# Substitutions in a nanobody against UPF0250 protein A3729_05590

The target is UPF0250 protein A3729_05590, from Gammaproteobacteria.

Target sequence: MSNSSAKGLSASSSEDEVKIEFPCDYPIKAIGSNNIDLKALVIETVKVHAPDLDENRVTLNESSKGTFVSVRFHIYATGEAQLKAIHEALMATGHIKMVI

Starting nanobody: QVQLQESGGGLVQPGGSLRLSCAASGFTIKYYPMSWVRQAPEKGLEWVSTITPFVDTTYYKDSVKGRFTVSRDNAKNTLYLQMNSLKPEDAAQYYCARGLDLGPDFDEVTVDLRGQGTQVTVSS

All structures and binding effects described here are computed, and none has been measured.

## G26Q, P53G, Y59L and F106Y

The mutant combining G26Q, P53G, Y59L and F106Y is predicted to bind more weakly than the starting design, which remains the incumbent, or best design so far. In CDR2, Y59 rests on target M98 and hydrogen-bonds to the backbone of target V99. Leucine keeps the packing but, lacking a hydroxyl, loses the bond. That is a plausible cost, although the other substitutions may contribute.

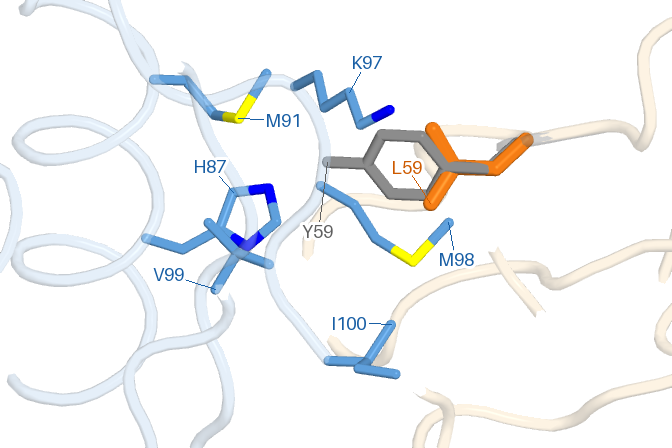
Y59L near target M98 and V99, with the old side chain gray, the new one orange and target residues blue. In every panel, a dashed line is a polar contact in that particular model; the description keeps to bonds found in a majority of the models.

## P104F

P104F leaves computed binding about the same and is not kept. This CDR3 proline lies against target N61, E62, S63, F68 and V69, whereas phenylalanine retains only E62, S63 and V69. New packing of binder F54 against target F22 and Y26 may offset the loss.

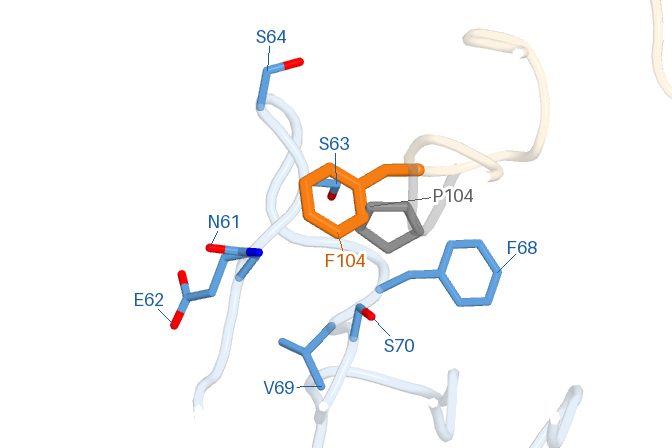
P104F beside target N61, E62, S63, F68 and V69.

## T50L

With T50L, computed binding is essentially unchanged, and the incumbent stands. The CDR2 threonine touches target M98, and the longer leucine also reaches target I100. Leucine suits these nonpolar neighbours chemically, but the added contact brings no evident benefit.

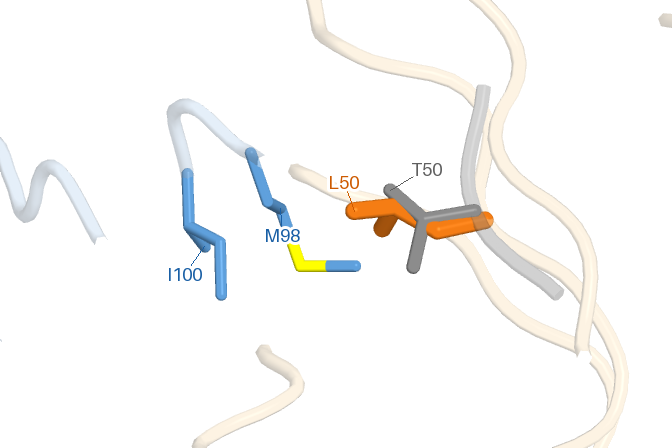
T50L with target M98 and I100.

## D101Q

The D101Q mutant is predicted to bind about as tightly as the incumbent and is set aside. In CDR3, D101 forms salt bridges with target K29 and R72, which neutral glutamine only grazes. The attraction between these charges may do little more than repay the cost of removing water from them.

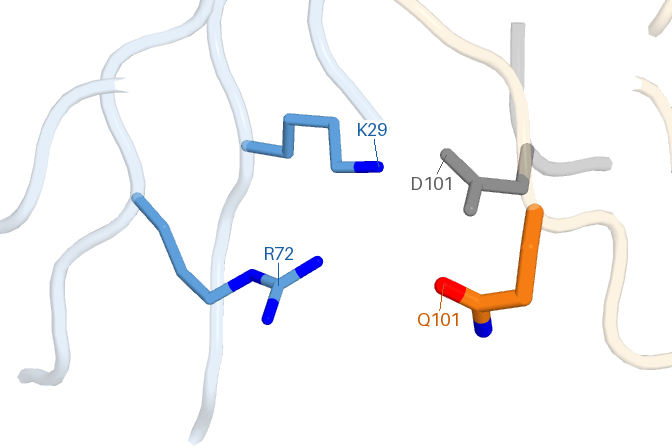
D101Q with target K29 and R72.

## G26L, D101G, D105S and F106W

Together, G26L, D101G, D105S and F106W make no clear difference to computed binding, and none is retained. In CDR3, glycine gives up the D101 salt bridges and serine loses the hydrogen bond from D105 to target S64. The larger W106 keeps target I31 and K97 while adding F68 and M98. Gains and losses may cancel, but the nanobody also shifts on the target, further obscuring individual effects.

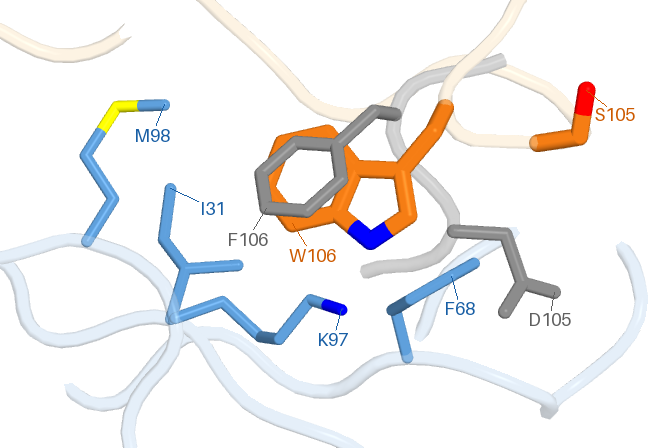
F106W and D105S near target I31, F68, K97 and M98, with the old binder laid onto the new pose.

## P33N

Computed binding goes up with P33N, and this mutant becomes the incumbent. Both residues at this CDR1 position touch target I100. The gains appear elsewhere, as hydrogen bonds from binder T28 to target E17 and from binder T57 to target H87. Removing proline's backbone constraint may let the loops settle more favorably.

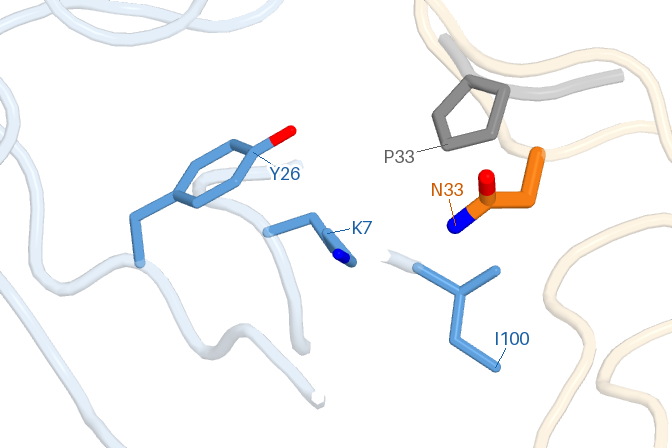
P33N with target K7, Y26 and I100.

## Y59W

Y59W has little effect on computed binding, so tyrosine stays. Tryptophan preserves the hydrogen bond to the backbone of target V99 and extends its packing from M98 to target M91, K97 and V99, while binder T57 stops packing against target H87. Taken with the earlier leucine, this suggests that an aromatic hydrogen-bond donor suits the site and that extra size adds little.

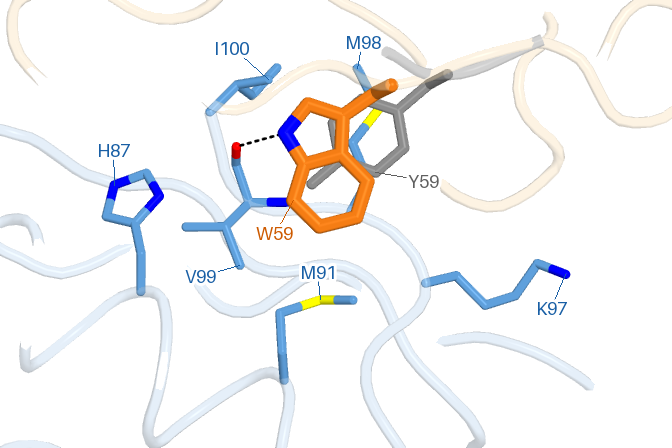
Y59W among target H87, M91, K97, M98 and V99.

## D101N

Computed binding holds level with D101N, which is not adopted. Asparagine has nearly the shape of aspartate without its charge, and it replaces the salt bridges to target K29 and R72 with no lasting contact. As with glutamine, the charge appears dispensable.

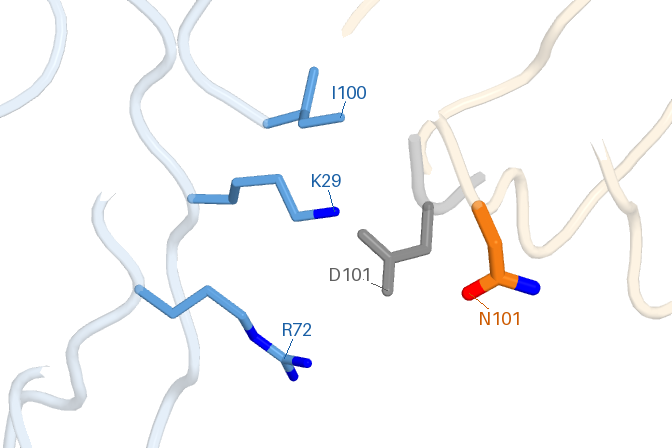
D101N near target K29, R72 and I100.

## K30Y

The K30Y mutant is predicted to bind more tightly, and Y30 joins N33 in the incumbent. Although K30 in CDR1 forms a salt bridge with target E80 in the starting design, it has no stable contact by this stage. Tyrosine both lies against E80 and hydrogen-bonds to it. Its rigid ring probably offers a better-defined surface than the flexible lysine.

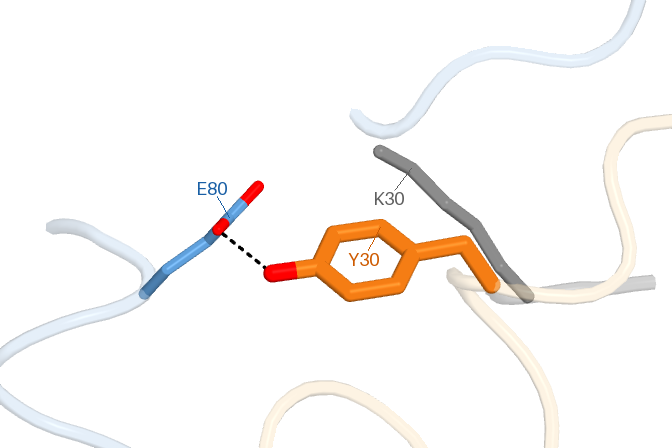
K30Y beside target E80.

## E108I

E108I sends computed binding down and is discarded. The CDR3 glutamate only brushes target N61, and isoleucine makes no persistent contact, so the contacts do not explain the decline. An effect on the shape or solvation of the loop is possible.

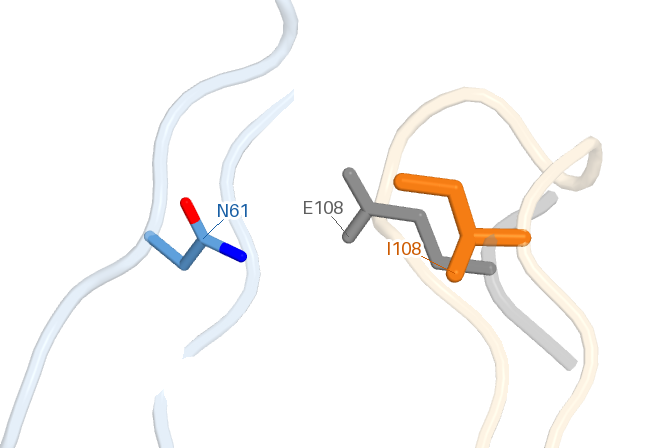
E108I with target N61.

## G26N, Y32P, D101W and F106S

When G26N, Y32P, D101W and F106S are combined, computed binding goes down sharply, and the incumbent is retained. W101 leans on target K29 in place of the salt bridges. S106 touches target F68 but forfeits phenylalanine's packing against target I31, K97 and M98, and binder P104 loses target F68 and V69. Disrupted CDR3 packing is a likely cause, although proline may also strain CDR1, and no single substitution can be blamed.

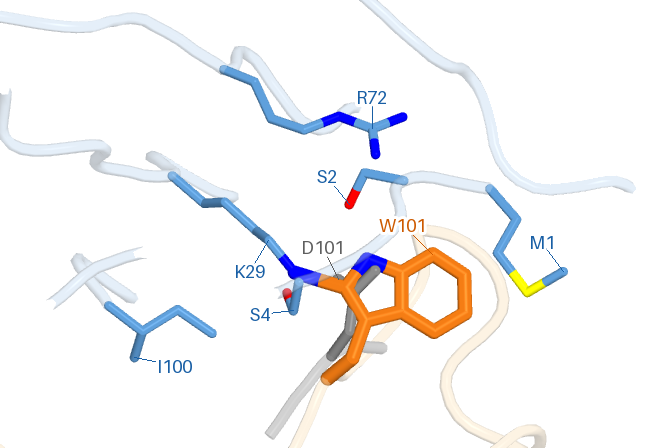
D101W near target K29, R72 and I100.

## N33D

The N33D mutant is predicted to bind more weakly, so asparagine is kept. Either side chain rests against target I100, and the contacts reveal no loss that accounts for the result. Because the two are so similar in shape, the penalty may come from placing a charge beside a nonpolar residue.

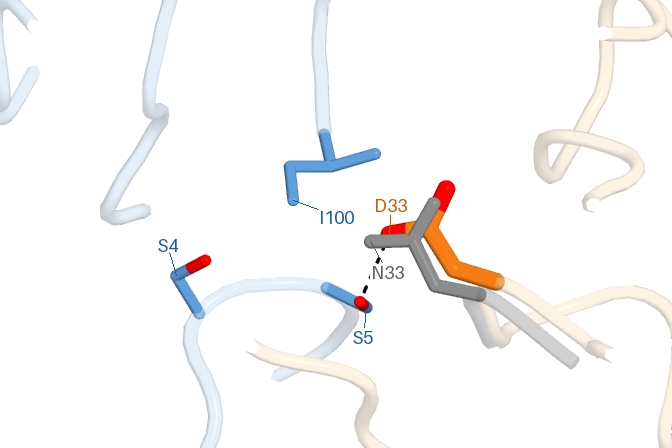
N33D with target S4, S5 and I100.

## Y30H

With Y30H, computed binding goes down, and the incumbent stays. Histidine scarcely reaches target E80, giving up tyrosine's packing and hydrogen bond, and binder T57 also loses its hydrogen bond to target H87. A polar ring alone seems insufficient here, perhaps because it needs tyrosine's length.

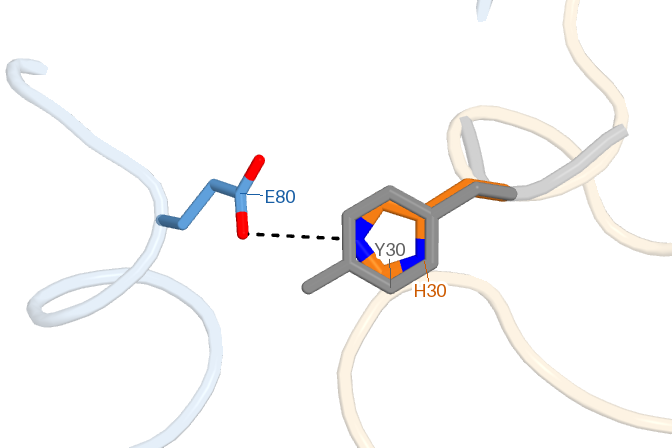
Y30H beside target E80.

## F27I

F27I leaves computed binding roughly where it is and is not carried forward. Phenylalanine in CDR1 sits against target V18, whereas isoleucine only skims target E17 and V18. Either that packing matters little, or a contact gained between binder T50 and target M98 compensates.

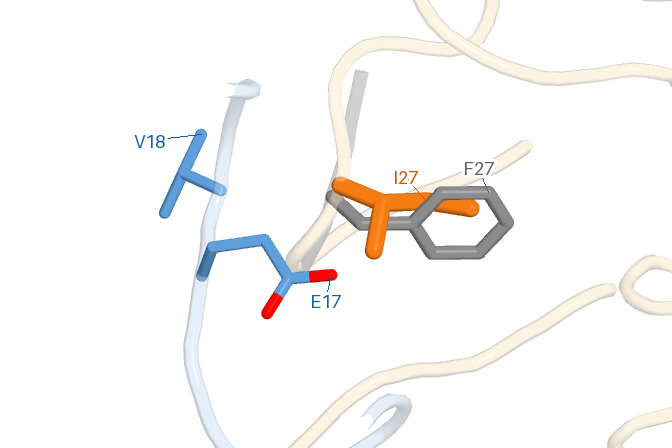
F27I with target E17 and V18.

## D101Y

The D101Y mutant is predicted to bind far more weakly and is dropped. Tyrosine exchanges the salt bridges with target K29 and R72 for a hydrogen bond to target N61. Since glutamine and asparagine lose those bridges harmlessly in earlier incumbents, the bulky ring is a likelier problem than the missing charge. The mutants containing G101 and W101 fit this reading, though both carry other substitutions.

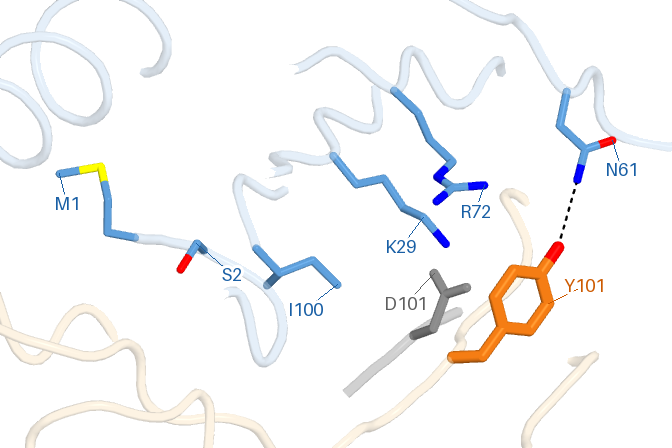
D101Y among target K29, N61, R72 and I100.

## Y30R

Computed binding goes down with Y30R, leaving tyrosine in place. Arginine forms a salt bridge with target E80 but does not reproduce the packing of the ring. Together with lysine and histidine, it suggests that a close fit with a hydrogen bond is worth more here than an opposite charge.

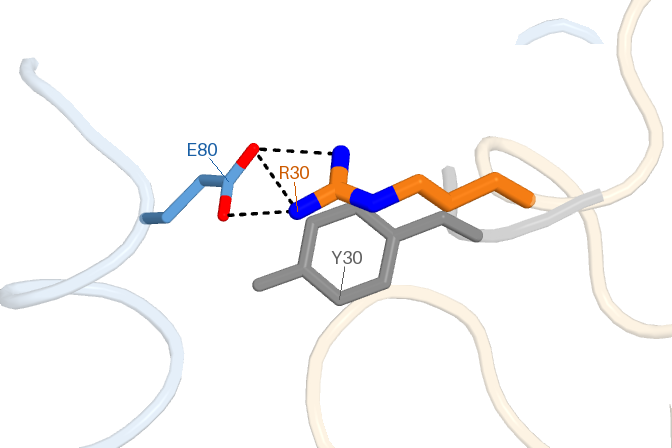
Y30R beside target E80.

## P104M

P104M drives computed binding steeply down, and proline is retained. Methionine keeps target N61, E62 and S63 and adds S70, but loses F68 and V69. The nanobody also moves, and its F106 parts from target I31. Phenylalanine is tolerated at position 104 in the starting design, so this wider rearrangement may matter more than the loss of proline itself.

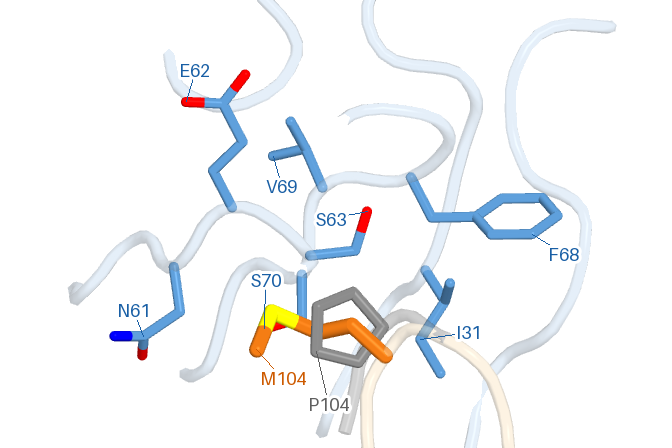
P104M near target I31, N61, E62, S63, F68, V69 and S70.

## Y31D, T52I, P53G and R98Q

The mutant carrying Y31D, T52I, P53G and R98Q is predicted to bind more tightly and becomes the incumbent. In CDR1, D31 keeps tyrosine's contacts with target K19 and I20 and adds a hydrogen bond to the I20 backbone. Nearby, binder G26 and T28 gain backbone-to-backbone hydrogen bonds with target V18.

In CDR2, I52 retains threonine's contact with target H87 and extends to the nonpolar target I100, while G53 has no regular partner. In CDR3, Q98 meets target L9, where arginine makes no sustained contact. These gains apparently outweigh the loss of packing between binder N33 and target I100 and of hydrogen bonding between binder D105 and target S64. The credit cannot be divided among the substitutions.

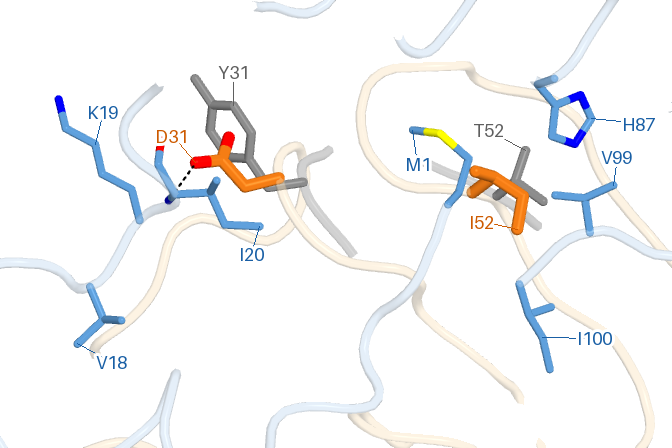
Y31D and T52I with target V18, K19, I20, H87 and I100.

## D105L

D105L produces no appreciable change in computed binding and is not kept. By now this CDR3 aspartate is only loosely associated with target S63, S64 and F68. Leucine settles against S63 and F68, and binder L113 gains contact with target L9, but the extra packing seems to count for little.

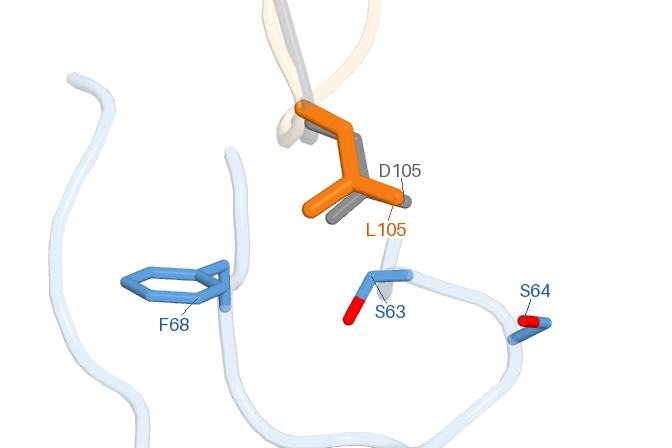
D105L with target S63, S64 and F68.

## The final design

The best design overall carries K30Y, Y31D, P33N, T52I, P53G and R98Q. It is predicted to bind far more tightly than the starting nanobody, and its interface is modelled with confidence.

Final sequence: QVQLQESGGGLVQPGGSLRLSCAASGFTIYDYNMSWVRQAPEKGLEWVSTIIGFVDTTYYKDSVKGRFTVSRDNAKNTLYLQMNSLKPEDAAQYYCAQGLDLGPDFDEVTVDLRGQGTQVTVSS

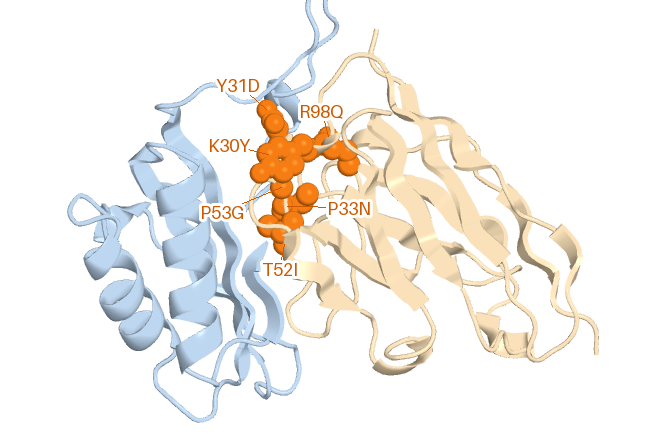
The final complex, with the target pale blue, the binder pale orange and side chains that differ from the start as orange spheres.

## What the target wants from a binder

In CDR1, the predictions favor tyrosine at position 30, packed against and hydrogen-bonded to target E80, and neutral asparagine at 33. These preferences are supported by single substitutions. The loop also follows target E17 to I20, with hydrogen bonds from binder G26, T28 and D31, although much of this arrangement arises in a combined mutant.

In CDR2, the favored model uses nonpolar side chains: I52 against target H87 and I100, F54 against target I20, F22, E80 and L83, and V55 against target L83, K84 and H87. Position 59 appears to suit an aromatic donor, tyrosine or tryptophan, that bonds to the backbone of target V99 and joins framework W47 on target M98.

In CDR3, the predictions favor keeping P104 against target N61 to S63, F68 and V69, and an aromatic residue at 106 against target I31, K97 and M98. Position 101, facing target K29 and R72, accepts aspartate or a neutral amide.

The predictions argue against a bulky aromatic at binder position 101, methionine at 104, aspartate at 33, histidine or arginine at 30, and isoleucine at 108. Extra nonpolar bulk at 50, 59 or 105 adds contacts without raising computed binding.